User: The target is Schistosoma charged multivesicular body protein 1a: MFGNRTDKLQDSLIQLRISAKQVMRFSEKAARESEVQKQKLKKALTSGNIECGRIYAENAIRKQKESTNYLRMASRFDAVQSRVQTALTMNQVYFYRHCNFRW

The starting antibody Fv, numbered sequentially along each chain, is: VH: QVQLVQSGAEVKKPGASVKVSCKASGYTFTGHPMNWVRQAPGQGLEWIGWIFPPSGFTKYNEKFKGRVTMTRDTSISTAYMELSRLRSDDTAVYYCATEEVLDEKGLEYWGQGTLVTVSS VL: DIQMTQSPSSLSASVGDRVTITCKASQNILSYLAWFQQKPGKAPKALIYSASNLQSGVPSRFSGSGSGTDFTLTISSLQPEDFATYYCQQDLFFPYTFGQGTKLEIK

In silico complex, binder last:
Amino acid sequence: MFGNRTDKLQDSLIQLRISAKQVMRFSEKAARESEVQKQKLKKALTSGNIECGRIYAENAIRKQKESTNYLRMASRFDAVQSRVQTALTMNQVYFYRHCNFRW
Amino acid sequence: QVQLVQSGAEVKKPGASVKVSCKASGYTFTGHPMNWVRQAPGQGLEWIGWIFPPSGFTKYNEKFKGRVTMTRDTSISTAYMELSRLRSDDTAVYYCATEEVLDEKGLEYWGQGTLVTVSS
Amino acid sequence: DIQMTQSPSSLSASVGDRVTITCKASQNILSYLAWFQQKPGKAPKALIYSASNLQSGVPSRFSGSGSGTDFTLTISSLQPEDFATYYCQQDLFFPYTFGQGTKLEIK
């Protein structure tokens, strides 16, 4: 009846969630790398090494922006997921109305 | 050693708001999402949402959207959850829990819980 | 929302018993399933992640299995400290959802 199309929509939701989780993993990794650079910055400033400190600060900013960009990509997957979930819900309502009423 | 220490118990009247804090130590606060989960007396666990501390991005359970706000202060490694327009069925223990996304270990470490009692 | 249904809701067992708790998801969640232990008045403690992997410091008598919609937590030889409530949780789809819990009591 609607089983094959429902299965394809559910598989699409799973793949979107896996993609969103992978992008979130990249975001978390980038955020952790930014923090590593911040710790190196603190050590460099404490030892008076201003030139290395500048490099570490620039690296920390770059990694933080990278992390934010991955979160924006994950948000795009969430938006697509909402549309797919709506389609799946509508398909189930149509099935219920048509199968139950034929009886 | 990872530690999440939450603010103390709260007693509130219906219609008020509560803000629970969760101070983290022993790990990189900005490297992990912070989740909030509640448990009504004698009941199971209910996920409220999470916040990603570096950006402040949040995701809320639709059940609480419009009444919950999650924030953080990265300078003191502290996450906050505020629930507004309280009603008696919001009485619960509220937990914060760190999520380990990179290694997929889920809600690995939990705070001690904060009892919020809503009574007239 | 993904409904997580645990069986049984409660059970009694003796020290040394093999205990099996099941968890069923209303939709395919692959292996995105965690198990938690909770004792009265305490926060949940993570036991199993990704259906079958032990969290650090969890005794090897705990094991998890399953994928898709059907999952199992097994305690191979029950110890006195294992009497608690156990929850499954899916973390593939938002909102994250928990099973209703299985209370494990001493016989």

Reply: All structures and binding effects here are predicted by computation, not measured in a laboratory.

User: The first round changes heavy-chain H:Glu100 to Gln, H:Asp103 to Arg and light-chain L:Leu92 to Ile. H:Glu100 pairs with target Arg32 near target Glu28, H:Asp103 has no stable partner, and L:Leu92 lies against target Arg17, hydrogen-bonding through its backbone. True or false: this would boost predicted affinity.

Reply: False; predicted affinity drops sharply, and no reliable binding pose emerges. Making CDR-H3 more positive may suit this arginine-rich surface poorly, but the substitutions cannot be judged separately.

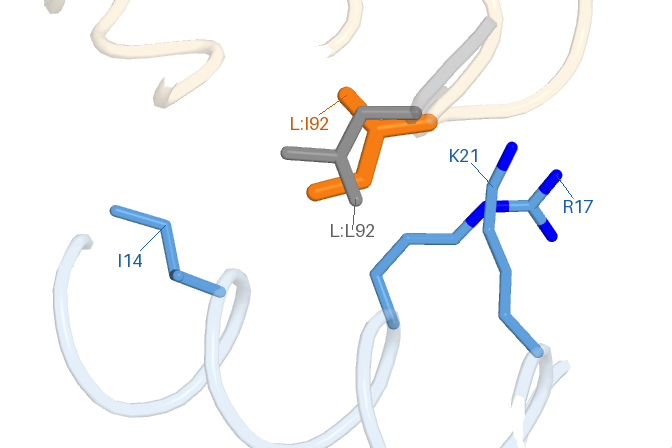
L:Leu92 to Ile beside target Ile14, Arg17 and Lys21, with the old side chain gray, the new orange and target residues blue. In every panel, a dashed line is a polar contact in that particular model; the text goes by what most predictions agree on, which may be fewer bonds.

User: Next come H:Thr30 to Lys, L:Leu92 to Glu and L:Phe93 to Asp. H:Thr30 hydrogen-bonds to target Glu35, while L:Leu92 meets Arg17 and L:Phe93 covers Leu13, Ile14 and Arg17. Is this variant predicted to bind more strongly?

Reply: No, it appears to bind far more weakly, with no dependable placement. The new charges look complementary, but perhaps cannot replace the hydrophobic contact in CDR-L3.

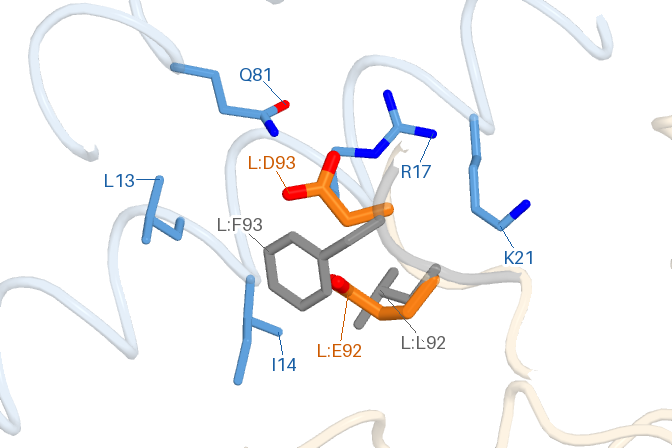
L:Leu92 to Glu and L:Phe93 to Asp, overlaid on the earlier pose near target Leu13, Ile14 and Arg17.

User: Would L:Phe93 to Tyr alone disrupt binding at target Leu13, Ile14 and Arg17?

Reply: Yes, predicted binding is severely disrupted, and the pose becomes uncertain. Only a hydroxyl is added, suggesting that this largely hydrophobic patch has little tolerance for a polar group.

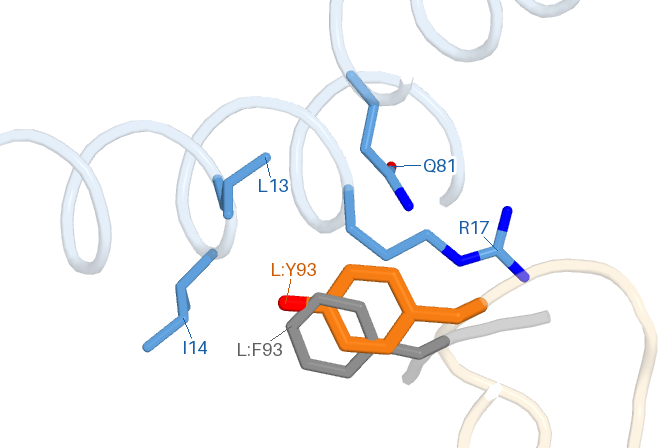
L:Phe93 to Tyr beside target Leu13, Ile14, Arg17 and Gln81.

User: H:Lys59 grazes target Asp78, and L:Leu92 rests against Arg17. True or false: H:Lys59 to Asn with L:Leu92 to Trp would boost affinity.

Reply: False; computed affinity falls steeply, without a convincing pose. Tryptophan may crowd the site, or losing the positive charge near Asp78 may matter.

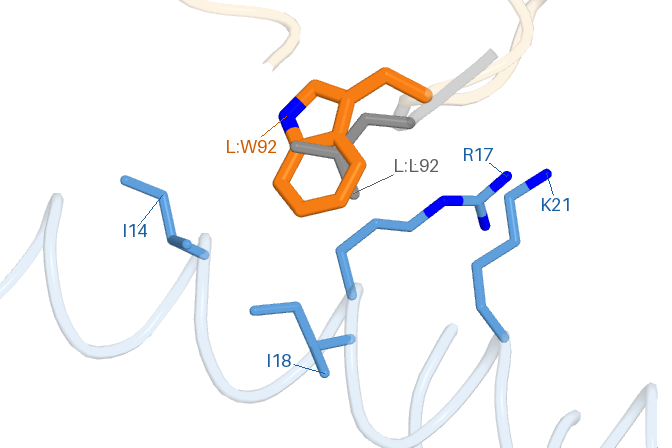
L:Leu92 to Trp beside target Ile14, Arg17, Ile18 and Lys21.

User: What about L:Tyr32 to Arg with L:Leu92 to Val? The old residues touch target Lys21 and Arg17, respectively. Is stronger binding predicted?

Reply: No, it appears much weaker, and the antibody cannot be reliably positioned. Arginine beside Lys21 could be repelled, though valine may contribute too.

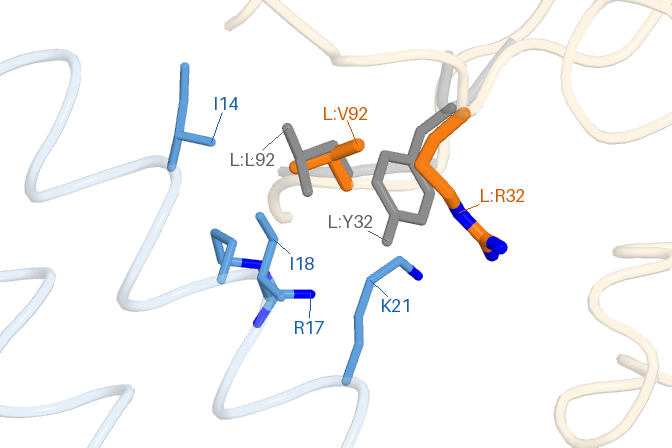
L:Tyr32 to Arg and L:Leu92 to Val, overlaid on the earlier pose near target Arg17, Ile18 and Lys21.

User: H:Glu100 forms a salt bridge with target Arg32 but sits near the like-charged Glu28. Would H:Glu100 to Leu disrupt binding?

Reply: No, predicted binding looks undisturbed. Leucine finds no lasting partner, neighboring H:Val101 and H:Leu102 lose some packing, and H:Phe57 gains contact with target Ser75. Losing an attraction and a repulsion together may roughly cancel out. The starting design remains the current lead.

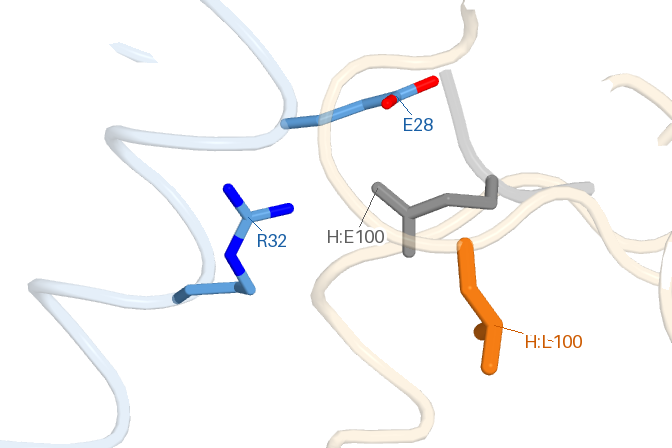
H:Glu100 to Leu beside target Glu28 and Arg32.

User: H:Ser55, in CDR-H2, brushes target Thr68 and Leu71. True or false: H:Ser55 to Met would boost affinity.

Reply: False; modelled affinity goes far down, leaving no credible pose. There may be too little room for a long side chain.

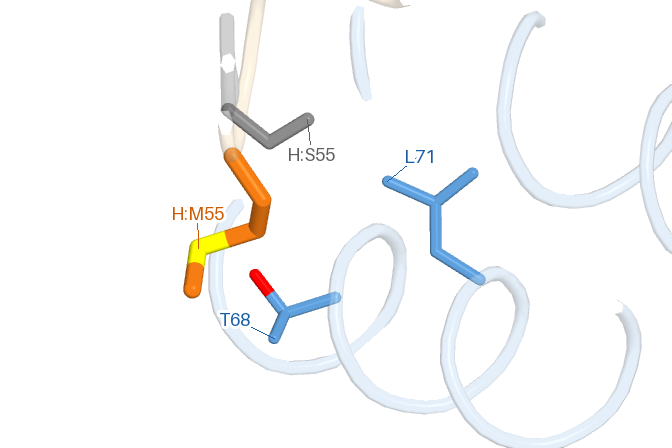
H:Ser55 to Met beside target Thr68 and Leu71.

User: Now take H:Pro33 to Arg with H:Leu102 to Glu. The proline skims target Met24 and Glu28. The leucine lies against Arg32, its backbone hydrogen-bonding to Arg25 and Glu28. Is this variant predicted to bind more strongly?

Reply: Yes, it appears to bind more strongly and becomes the current lead. H:Arg33 forms a salt bridge with Glu28, while H:Glu102 has no consistent partner. L:Tyr32 gains target Ile18, although CDR-H1 loses contacts with Arg32 and Glu35. The new charge pair is a plausible cause, but neither substitution is tested alone.

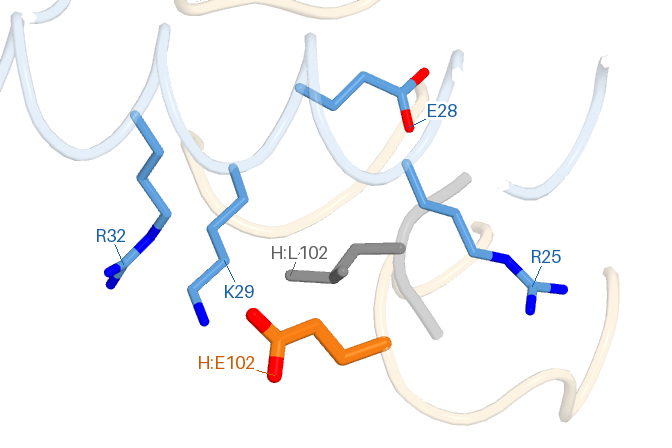
H:Leu102 to Glu beside target Arg25, Glu28, Lys29 and Arg32.

User: In that design, H:Val101 only lightly touches target Arg25 and Glu28. Would H:Val101 to Thr disrupt binding?

Reply: No, it enhances predicted binding and is carried forward. Threonine nestles against Glu28 and hydrogen-bonds to Arg32. It is about valine's size, so the benefit probably comes from offering a hydroxyl to charged surroundings.

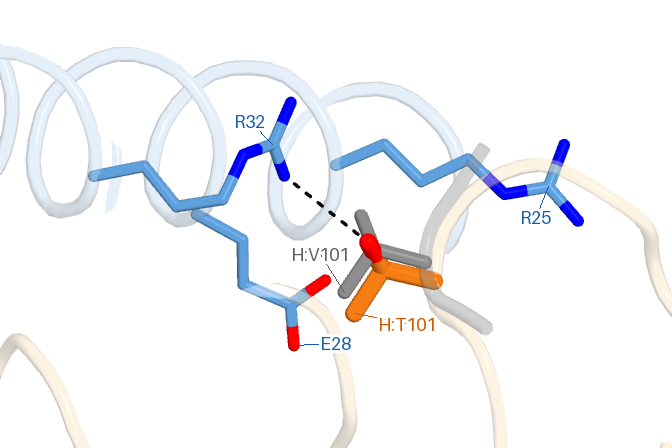
H:Val101 to Thr beside target Arg25, Glu28 and Arg32.

User: H:Trp50 covers target Met24, and L:Leu92 still contacts Arg17. True or false: H:Trp50 to Lys with L:Leu92 to Asp would boost affinity.

Reply: False; predicted affinity goes down. L:Asp92 forms salt bridges with Arg17 and Lys21, but H:Lys50 makes no lasting contact. Light-chain packing with Ile14 and Ile18 thins, and a salt bridge the current lead has between H:Lys59 and target Asp78 disappears. The new charge pairs apparently cannot repay these losses.

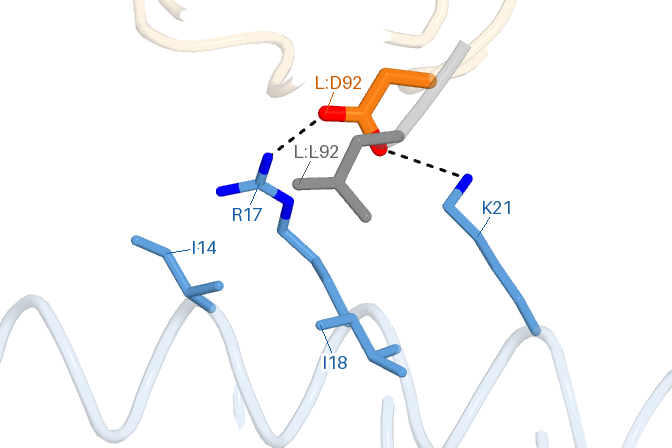
L:Leu92 to Asp beside target Ile14, Arg17, Ile18 and Lys21.

User: L:Phe94 leans on target Arg17. Is the L:Phe94 to Tyr variant predicted to bind more strongly?

Reply: No, it appears comparable, so the current lead stands. Tyrosine keeps the Arg17 contact. Its ring presumably does the same job, with the hydroxyl better tolerated than at L:93.

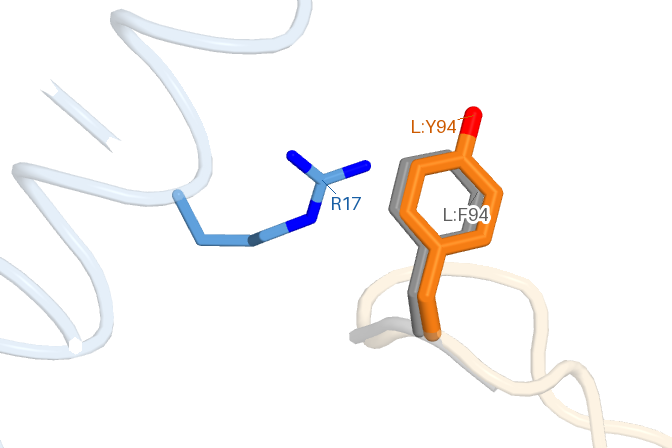
L:Phe94 to Tyr beside target Arg17.

User: L:Tyr32 touches target Ile18 and Lys21, while L:Leu92 and L:Phe94 meet Arg17. Would L:Tyr32 to Trp, L:Leu92 to Thr and L:Phe94 to Met together disrupt binding?

Reply: Yes, predicted binding weakens. Tryptophan keeps both partners, but threonine retains only the backbone hydrogen bond and methionine hardly reaches Arg17. H:Thr101 also switches its hydrogen bond from target Arg32 to Glu28. Thinner packing around Arg17 may be responsible, despite small gains nearby.

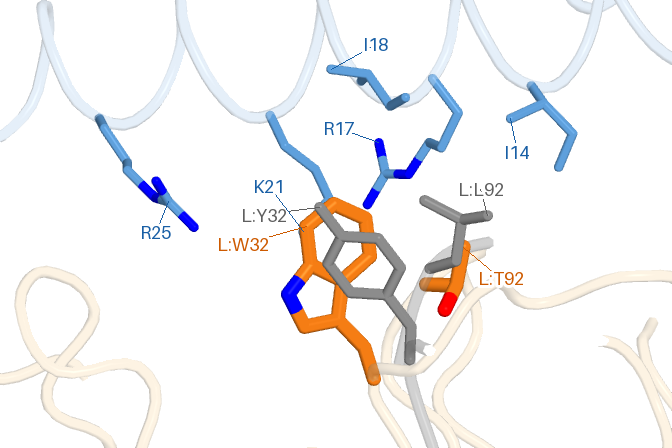
L:Leu92 to Thr and L:Tyr32 to Trp near target Arg17, Ile18 and Lys21.

User: H:Ser55 now grazes target Ala31, H:Phe57 covers Met24 and Leu71, and H:Glu99 has no regular partner. True or false: H:Ser55 to Thr, H:Phe57 to Val and H:Glu99 to Gln would boost affinity.

Reply: False; computed affinity stays level, and the current lead is unchanged. Threonine brushes Ala31 and Ser67, valine keeps Leu71 but loses Met24, and glutamine stays unengaged. L:Leu30 picks up target Ile18, so small gains and losses may balance.

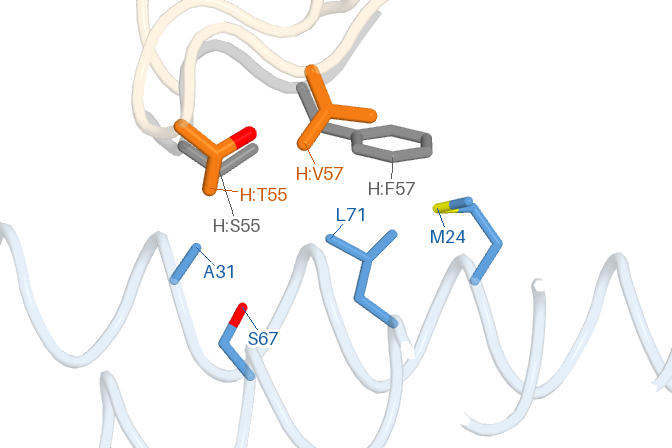
H:Phe57 to Val and H:Ser55 to Thr near target Met24, Ala31, Ser67 and Leu71.

User: Consider H:Phe57 to Leu with L:Leu30 to Ile. The phenylalanine touches target Met24 and Leu71, and the leucine touches Ile14. Is stronger binding predicted?

Reply: No, it appears to bind more weakly. H:Leu57 keeps both partners, L:Ile30 adds Ile18, and the L:Asp91 backbone gains a hydrogen bond to target Lys21. These contacts do not explain the decline.

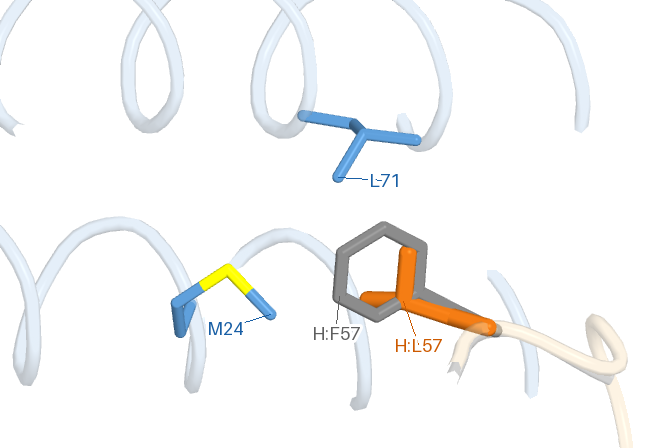
H:Phe57 to Leu beside target Met24 and Leu71.

User: H:Pro54 presses against target Ala31, H:Ser55 skims it, and L:Phe94 meets Arg17. Would H:Pro54 to Ala, H:Ser55 to Thr and L:Phe94 to Tyr disrupt binding?

Reply: No, they enhance predicted binding, and this becomes the current lead. Alanine lightly touches Ala31 and Glu35, threonine brushes Ala31 and Ser67, and tyrosine keeps Arg17. The H:Gly31 backbone regains its hydrogen bond to target Arg32, H:Arg33 adds packing with Glu28, and H:Thr101 trades its earlier contacts for a hydrogen bond to Glu28. Removing proline may let the loops settle differently, but that substitution is never isolated.

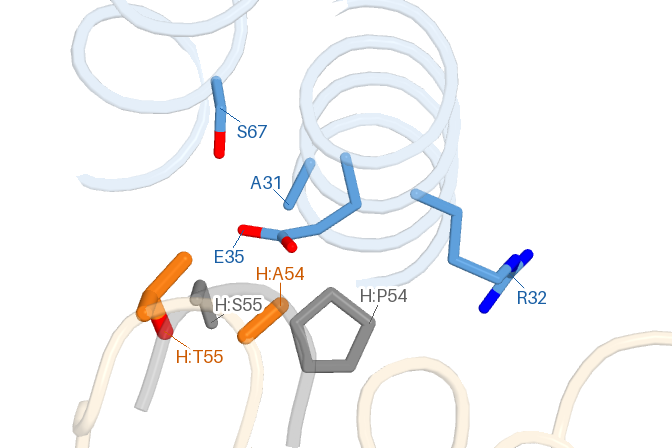
H:Pro54 to Ala and H:Ser55 to Thr near target Ala31, Arg32, Glu35 and Ser67.

User: Which design is best overall?

Reply: The current lead, carrying H:Arg33, H:Ala54, H:Thr55, H:Thr101, H:Glu102 and L:Tyr94. It is predicted to bind far better than the start, with moderate confidence in its interface.

Its sequence is: VH: QVQLVQSGAEVKKPGASVKVSCKASGYTFTGHRMNWVRQAPGQGLEWIGWIFPATGFTKYNEKFKGRVTMTRDTSISTAYMELSRLRSDDTAVYYCATEETEDEKGLEYWGQGTLVTVSS VL: DIQMTQSPSSLSASVGDRVTITCKASQNILSYLAWFQQKPGKAPKALIYSASNLQSGVPSRFSGSGSGTDFTLTISSLQPEDFATYYCQQDLFYPYTFGQGTKLEIK

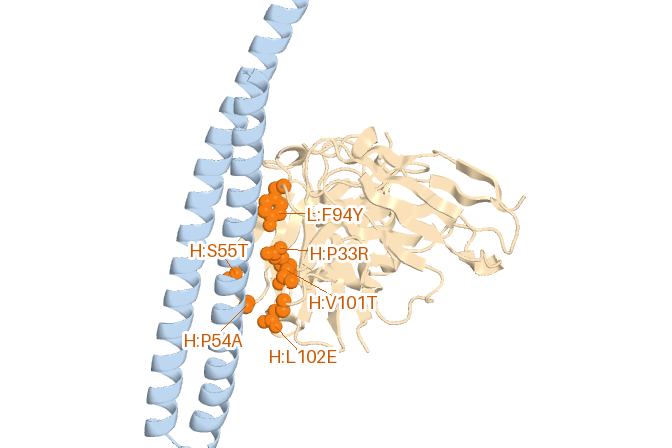
The final complex, with the target pale blue, the binder pale orange and side chains that differ from the start as orange spheres.

User: What does this target want from a binder?

Reply: The predictions favor charged and polar partners for the target's Arg25, Glu28 and Arg32. H:Arg33 pairs with Glu28, and the small, polar H:Thr101 hydrogen-bonds to it. In the final model, acidic H:Glu102 and H:Glu104 pair with Arg32 and Arg25, respectively, while H:Lys59 reaches target Asp78.

Elsewhere they favor hydrophobic cover. H:Trp50 and H:Phe57 lie over target Met24, with the latter also touching Leu71, and H:Phe52 rests against Glu28. L:Leu30, L:Tyr32 and L:Phe93 cover the target's stretch from Leu13 to Lys21, while L:Leu92 and an aromatic ring at L:94 flank Arg17.

The predictions favor keeping H:55 small and L:93 as phenylalanine, since methionine at the former or tyrosine at the latter is enough to lose the pose. Every variant replacing L:Leu92 also fares worse, though always alongside other substitutions. Avoid trading this hydrophobic cover for charges, even where a new salt bridge looks possible.